Client: The target is a YokE-like PH domain-containing protein from Butyrivibrio, perhaps one domain of a longer chain. The binder is an 89-residue minibinder.
Target sequence: MKKVNDADKNAMLGALLAEGEQYTATAFMNTIPSSIDFFSFFGAIGAVIGSFFPDDGFSRRHNGYVGVTNDSINFAILNMYNVTKLQNTVKINFSDITNIKVNDKKTYASVNIWVGKKKYFIQLPKKLLGAKLENQAENASAVAAALSRLTASSVA
Starting binder: SEREELEREYQAWAAKVYAKLMAMYMKVDAASKKFRAAIEDDNVSDAETMRLYAEYVRLDDKAEKEVAKSKKEYEEFMKRFAEIAKKEQ

The two are predicted to dock like this:
């Protein structure tokens, strides 16, 4: 059975780095869609069933990897049916974030990011069975810590 | 005609799939909302939050399987329409 792993995390996130850029934290995460747009999803039923709506990784639940740089949050979004296949990537510059909430709990962390009206919501589990991920609990907390600067960013 | 009968069969199937998928995704959305609310509620234990996440995942996986099944059925209808089009030319 194919499983999420550190080699894929490092390779897929690494491909998103600009020259000279480095990640301060990386982790496995799940995307959590905020709600289903029933009108768009169920509009023309034949077209909907024959052709899925565009999905940037946040319209459906996906496994993926998140990495935080000095000025961005990068996502590698995995295929829903094959967690070793990259579906797409998302890069969010800190300067485009209009709001952010970070929770760091014993068994998980969560991050909500707003870019205008668009919401990006992830859950970072700290315990994973059967995955080849070292230090996921510490990595999830490191991502949360790196992004918590943004919740207090106006303090300078 | 053969085309008209297939069109009626397709529309009946589409209505059934639409109703079923709508019902399933309403449950998924409700479960997602409960999970997301639990994250923000300091009175909800971590264990209960993770239980809500597991229920959301269960329902979402179930709905996604039904979408995959429906897509196969849709593709079969399109093959049948194409076969009739060949006979009618």
């Amino acid at each position: 059975m194919k499983k999420v792993n550190d080699a894929d995390k490092n390779a897929m996130l690494g491909a998103l780095l600009a020259e000279g850029e480095q990640y301060t934290a990386t982790a496995f995460m799940n995307t959590i869609p905020s709600s289903i747009d029933f009108f768009s999803f169920f509009g023309a039923i034949g077209a909907v069933i024959g052709s899925f709506f565009p999905d940037d990784g946040f319209s459906r639940r996906h496994n993926g990897y998140v990495g935080v740089t000095n000025d961005s949050i990068n996502f590698a979004i995995l295929n829903m049916y094959n967690v070793t296949k990259l579906q797409n990537t998302v890069k969010i510059n800190f300067s485009d974030i209009t709001n952010i909430k970070v929770n760091d709990k014993k068994t998980y962390a969560s991050v909500n990011i707003w870019v205008g009206k668009k919401k990006y919501f992830i859950q970072l589990p700290k315990k994973l069975l059967g995955a080849k991920l070292e230090n996921q609990a510490e990595n999830a907390s490191a991502v949360a810590a790196a992004l918590s600067r943004l919740t207090a960013s106006s303090v300078a | 005609s053969e085309r008209e009968e297939l069109e009626r069969e397709y529309q009946a199937w589409a209505a059934k799939v639409y109703a079923k998928l709508m019902a399933m995704y309403m449950k998924v959305d409700a479960a997602s909302k409960k999970f997301r609310a639990a994250i923000e509620d300091d009175n909800v234990s971590d264990a209960e939050t993770m239980r809500l996440y597991a229920e959301y995942v269960r329902l979402d996986d179930k709905a996604e399987k039904e979408v995959a099944k429906s897509k196969k059925e849709y593709e079969e209808f399109m093959k049948r329409f194409a076969e009739i089009a060949k006979k009618e030319q």
What does the site look like?

Consultant: No binding has been measured for anything discussed here: structures and effects alike are computed. In the model, two long binder helices lie across three kinds of target surface. One is a greasy helical face that includes Phe42, Ile45, Ile49 and Phe52. Another is a strand region around Ile32, Tyr108, Ser110 and Phe121, with lysines nearby. The third is a basic loop holding Arg60 and Arg61. Binder helix 1 supplies Trp13, Tyr25, Phe35 and Ile39, among others; helix 2 supplies Tyr53, Tyr74 and a run of acids facing the arginines. This starting design is the first template.

Client: What would you expect if D29K and V57I were applied together to the binder and then tested against the target?

Consultant: Expect weaker binding, likely. In the template, Asp29 on helix 1 sits against the target's Ser35, and Val57 on helix 2 lies along Arg61. The mutant cannot be placed reliably on the target, so its new contacts can't be read. D29K reverses a charge at the interface, which may be the more disruptive change, but the two mutations are not separated. The template stays.

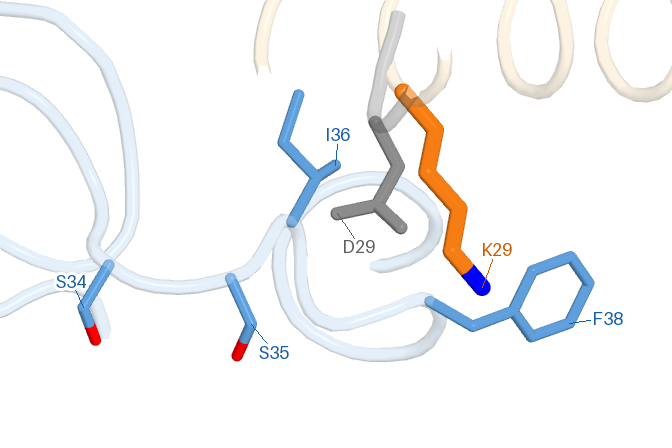
Close-up of D29K, with the old side chain in gray, the new one in orange and the target's Ser34, Ser35, Ile36 and Phe38 in blue. Throughout, dashed lines are the polar contacts of just the one model drawn; the text counts only contacts that most of the models share.

Client: Next, E5A, M22K, R36M and Y53W together. Is this mutant worse at binding the target than the template?

Consultant: No, it is predicted to be better, and it becomes the new template. On helix 1, Arg36 had bonded to the backbone of the target's Ser34 while sitting near Lys119, a like charge. Met36 instead rests against Ile32 and Phe121. On helix 2, Tyr53 gives up a hydrogen bond to Asn30, but Trp53 covers Asn30, Ile32, Arg61 and Gln123. Residue 22, on helix 1, moves from Phe42 to Phe38, and residue 5 has no steady contact either way. The larger aromatic and the loss of a like-charge clash plausibly help, though no single mutation can take the credit.

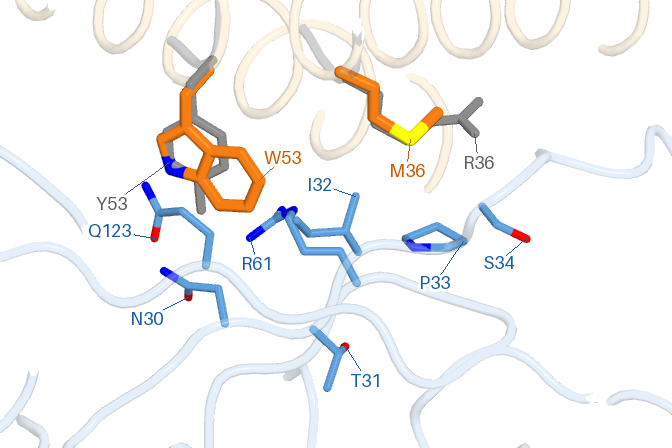
Close-up of Y53W and R36M, with the target's Asn30, Thr31, Ile32, Pro33, Ser34, Arg61 and Gln123.

Client: On that template, is D42N, in the loop between the helices, predicted to be an improvement?

Consultant: No, roughly equal. Asp42 has no steady partner on the target, and Asn42 only grazes Lys105. Trp53 loses its contact with Ile32 in this model, without a visible penalty. A residue that contributes little contact probably has little to lose. The template is unchanged.

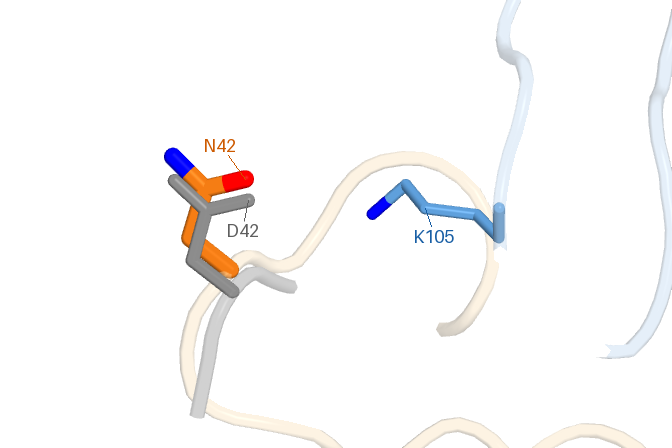
Close-up of D42N, with the target's Lys105.

Client: Would K22E plus W53F tighten or loosen the grip on the target?

Consultant: Loosen it, by prediction. Phe53 keeps the target's Asn30, Ile32 and Gln123 but drops Arg61. On helix 1, Lys22 had lain against Phe38, while Glu22 makes only slight contact with Phe39. Phenylalanine offers less surface than tryptophan, which may be part of the loss, but the charge reversal at 22 came with it and the two can't be told apart. The template stays.

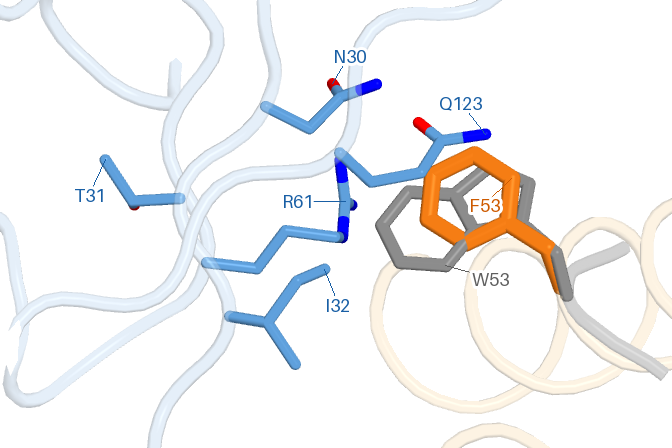
Close-up of W53F, with the target's Asn30, Thr31, Ile32, Arg61 and Gln123.

Client: Rate I39E, near the end of helix 1, as positive, negative or null for affinity.

Consultant: Negative, most likely, and this mutation was made alone. Ile39 sits against the target's Asn103 and Ser110. Glu39 looks richer on paper: its side chain hydrogen-bonds to Asn103, Tyr108 and Ser110 and forms a salt bridge with Lys105, while its backbone also bonds to Lys105. The likely reason it still loses is the cost of stripping water from a charged group in a spot that had held a greasy one. New polar contacts do not guarantee a gain. The template stays.

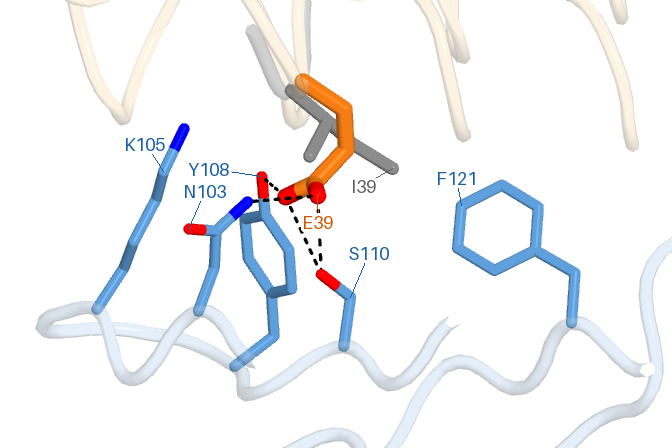
Close-up of I39E, with the target's Asn103, Lys105, Tyr108, Ser110 and Phe121.

Client: State how M36F, I39T, E40I and K71E, made together, alter the interaction.

Consultant: The interaction is predicted to be diminished, and the mutant has no dependable placement on the target. The template had Met36 against the target's Ile32 and Phe121, Ile39 against Asn103 and Ser110, Glu40 lightly touching Lys101 and Asn103, and, on helix 2, Lys71 lightly touching Val48. I39T puts a smaller, more polar side chain at 39, which may hurt, but any of the four could be responsible. The template stays.

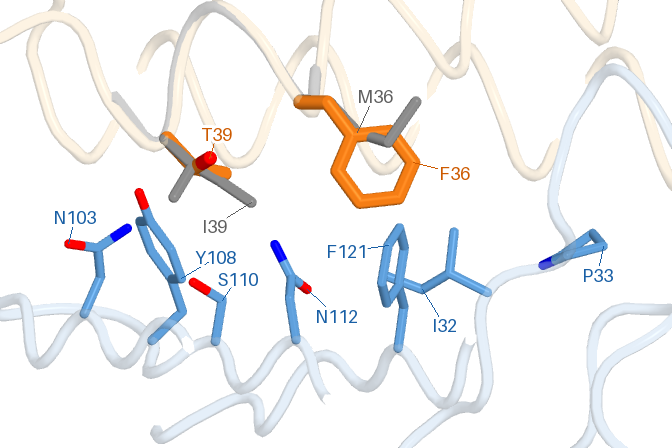
Close-up of I39T and M36F, with the target's Ile32, Pro33, Asn103, Tyr108, Ser110, Asn112 and Phe121.

Client: What would you expect from Y10L, T49A, M50F and K71Y applied together?

Consultant: Expect weaker binding, likely, even though some greasy contacts grow. Leu10 on helix 1 settles on the target's Ile45, and Tyr71 on helix 2 reaches Ile49 and Phe52. Ala49 stays on Tyr108, while residue 50 shifts from Tyr108 to Thr107. Elsewhere, Asp29 loses its bond to the backbone of Ile36, Ile39 loses Ser110 and Trp53 loses Arg61. Those losses may outweigh the gains, but the contacts don't settle which mutation is at fault. The template stays.

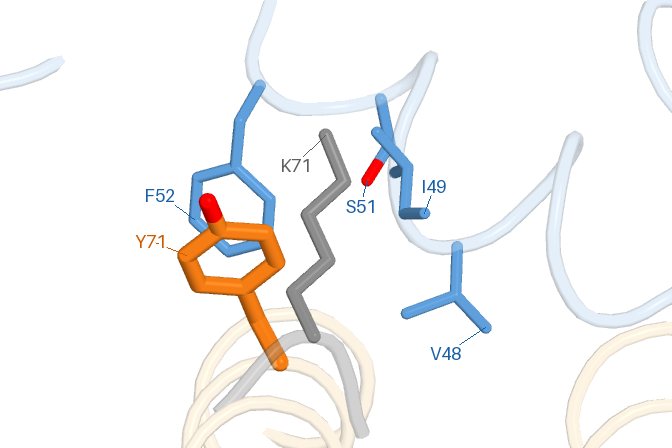
Close-up of K71Y, with the target's Val48, Ile49, Ser51 and Phe52.

Client: Is the I39V, Y74L mutant worse than the template?

Consultant: No, it is predicted to be equivalent. Val39 still meets the target's Asn103 and exchanges Ser110 for Tyr108. Tyr74, on helix 2, had covered Val48 and Ile49; Leu74 only brushes Val48 and Gly50. Asp29 also loses its bond to the backbone of Ile36. Valine keeps position 39 greasy, which probably limits the damage. The template stays.

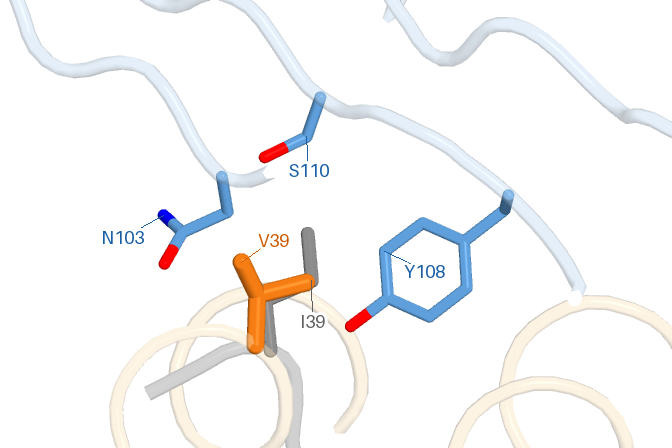
Close-up of I39V, with the target's Asn103, Tyr108 and Ser110.

Client: Is the mutant with Y10F, V17P, D61H and S70G predicted to be an improvement on the template?

Consultant: No, roughly equal. On helix 1, Phe10 sits more firmly on the target's Ile45 and Ile49, and Pro17 meets Val48. On helix 2, Asp61 gives up its salt bridge with Arg61, leaving His61 with a hydrogen bond to the same residue, and Gly70 just touches Phe52. Added greasy contact may be offsetting the lost charge pairing, though nothing here isolates either. The template stays.

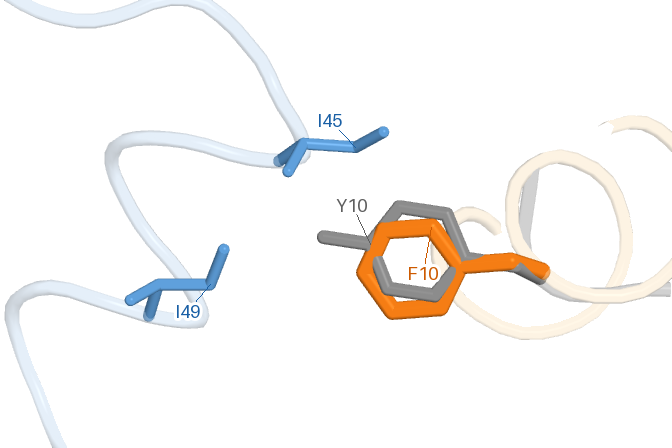
Close-up of Y10F, with the old binder laid onto the new pose and the target's Ile45 and Ile49 shown.

Client: Would K22R tighten or loosen the grip?

Consultant: Neither, likely. Lys22 touches the target's Phe38, and Arg22 holds no steady contact. Leu21 and Tyr25 pick up Phe42, while Trp53 loses Ile32. The positive charge is kept, which may be why little changes. The template stays.

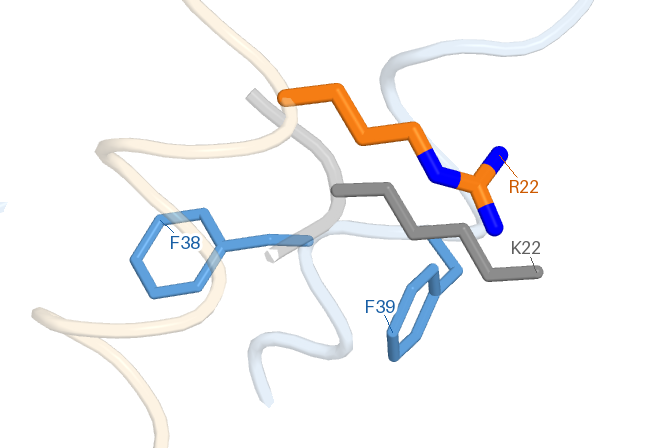
Close-up of K22R, with the target's Phe38 and Phe39.

Client: Rate E75D, toward the far end of helix 2.

Consultant: Null, most likely. Neither Glu75 nor Asp75 has a steady partner on the target, and the only gain is Tyr74 touching Gly46. The charge is the same and the side chain slightly shorter, so a small effect is unsurprising. The template stays.

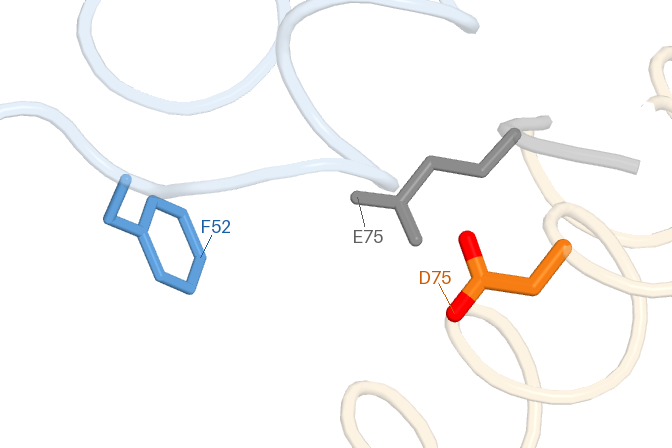
Close-up of E75D, with the target's Phe52.

Client: State how A14L with S70Y alters the interaction.

Consultant: It is predicted to leave the interaction essentially unaltered. Ala14 on helix 1 grazes the target's Ile45, and Leu14 grazes Ala44 instead. Tyr70 on helix 2 gains only a light touch on Val48, and Trp53 loses Ile32. Larger side chains probably bring little when they find so little new surface. The template stays.

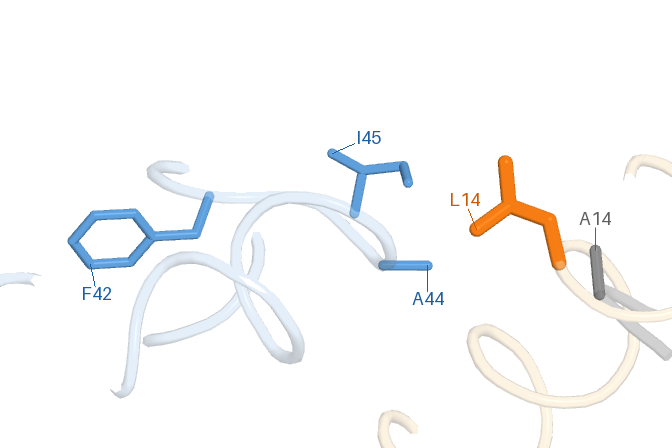
Close-up of A14L, with the target's Phe42, Ala44 and Ile45.

Client: What would you expect if Y18G and M50E were applied together?

Consultant: Expect stronger binding, probably; this mutant becomes the new template. On helix 1, Tyr18 leaves the target's Phe38, and Gly18 merely touches Ala44. On helix 2, Glu50 stays on Tyr108, as Met50 did. Ile39 gains Ala109 and Trp53 gains Tyr108 but loses Arg61. Asp29 and Asp46 each lose a bond to the target's backbone, though Asp46 still rests on Lys106. A negative charge at 50 may suit a region holding Lys105 and Lys106, but the contacts don't really explain the gain, and the two mutations are not separated.

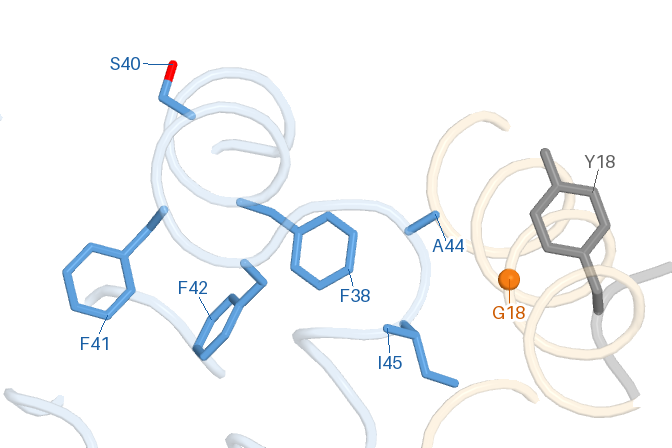
Close-up of Y18G, with the target's Phe38, Ser40, Phe41, Phe42, Ala44 and Ile45.

Client: On the new template, is the mutant carrying A14K, V17P, D42P and V57P worse?

Consultant: Yes, it is predicted to be far worse, with no trustworthy placement on the target. Before the change, Ala14 sat on the target's Ile45, Val17 lightly touched Ile45 and Val48, Asp42 grazed Lys105, and Val57 lay on Arg61. Proline disfavors the interior of a helix, so V57P is a reasonable suspect. V17P was tolerated in an earlier combination, and A14K also puts a charge beside greasy Ile45, so the blame stays shared. The template stays.

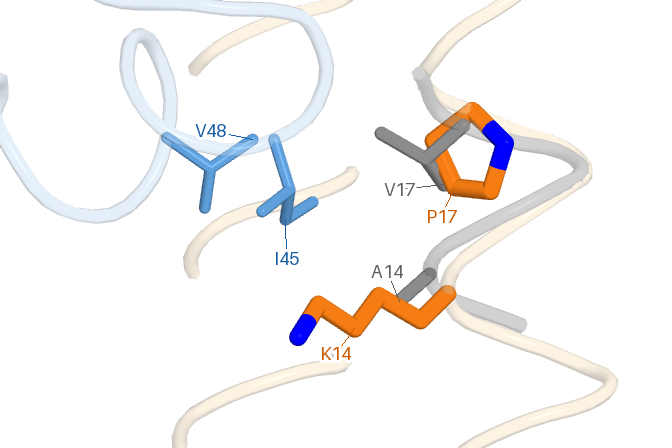
Close-up of V17P and A14K, with the mutant laid onto the earlier design's pose and the target's Ile45 and Val48 shown.

Client: With respect to the target, is I39M, made alone, predicted to be an improvement?

Consultant: Yes, a large improvement, and it becomes the template. Ile39 touches the target's Lys105, Tyr108, Ala109 and Ser110; Met39 keeps all four and adds Asn103. Around it, Phe35 gains Tyr108 and Glu40 forms a salt bridge with Lys101, while Asp46 loses Lys106. Methionine is long, flexible and still greasy, which probably lets it cover more of this surface.

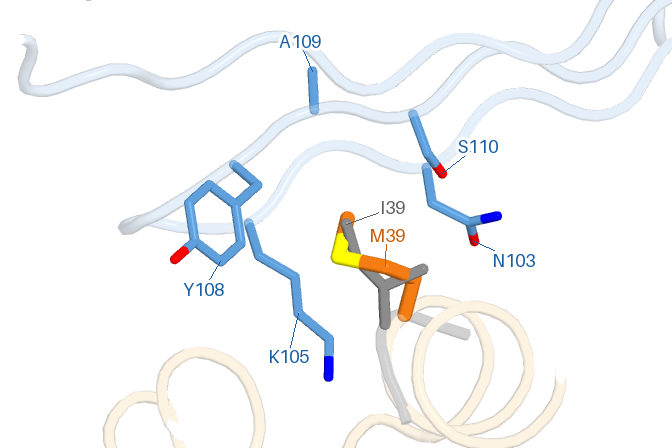
Close-up of I39M, with the target's Asn103, Lys105, Tyr108, Ala109 and Ser110.

Client: Would M39S, E40N, E50R and K71V together tighten or loosen the grip?

Consultant: Loosen it, by a wide predicted margin. Ser39 retains Tyr108 and a backbone hydrogen bond to the target's Lys105, losing the rest of methionine's coverage. Asn40 swaps the Lys101 salt bridge for a hydrogen bond to Asn103. Arg50 keeps Thr107 but not Tyr108. Val71 touches Val48 and Phe52 but no longer bonds to the backbone of Ser51. Lost greasy surface at 39 and lost negative charge at 40 and 50 may all contribute; their shares are unknown. The template stays.

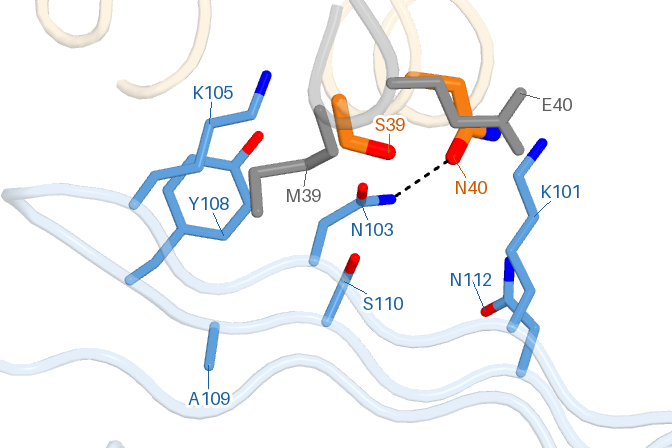
Close-up of M39S and E40N, with the target's Lys101, Asn103, Lys105, Tyr108, Ala109, Ser110 and Asn112.

Client: Which design finishes as the best?

Consultant: The I39M mutant, which also carries E5A, Y18G, M22K, R36M, M50E and Y53W. It is predicted to bind far better than the starting design.
Final binder: SEREALEREYQAWAAKVGAKLKAMYMKVDAASKKFMAAMEDDNVSDAETERLWAEYVRLDDKAEKEVAKSKKEYEEFMKRFAEIAKKEQ

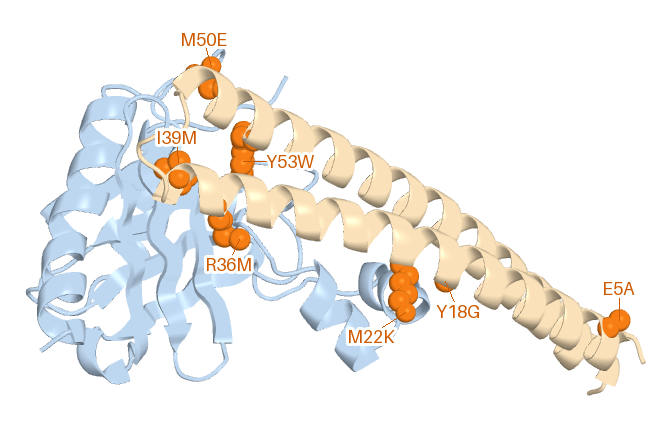
The whole final complex, with the target in pale blue, the binder in pale orange and the side chains that differ from the start as orange spheres.

Client: So what does this target want from a binder?

Consultant: The predictions favor a long, greasy side chain at 39, against Asn103 to Ser110 of the target. This is the clearest lesson: methionine beats isoleucine and glutamate loses, each tested alone, while valine roughly holds level and threonine and serine appear only in losing combinations.

At 53, a broad aromatic suits the patch from Asn30 to Gln123; tryptophan is favored over tyrosine and phenylalanine, though always alongside other changes. Phe35 and Met36 add greasy cover on Ile32. Trp13 and Tyr74 do similar work on the helical face, although Y74L cost little in its pairing.

Acids suit the basic edges: Glu40 faces Lys101, while Asp60, Asp61 and Glu64 face Arg60 and Arg61. Of that arginine-facing group only Asp61 was changed, and histidine was tolerated there in company. Glu50 appears to help, and a positive charge at 22 looks acceptable, both with doubt.

Avoid charged or small polar side chains at 39, and be wary of stacking several changes at once, especially prolines within the helices. Polar contacts gained at a greasy position are not, on these predictions, a fair trade.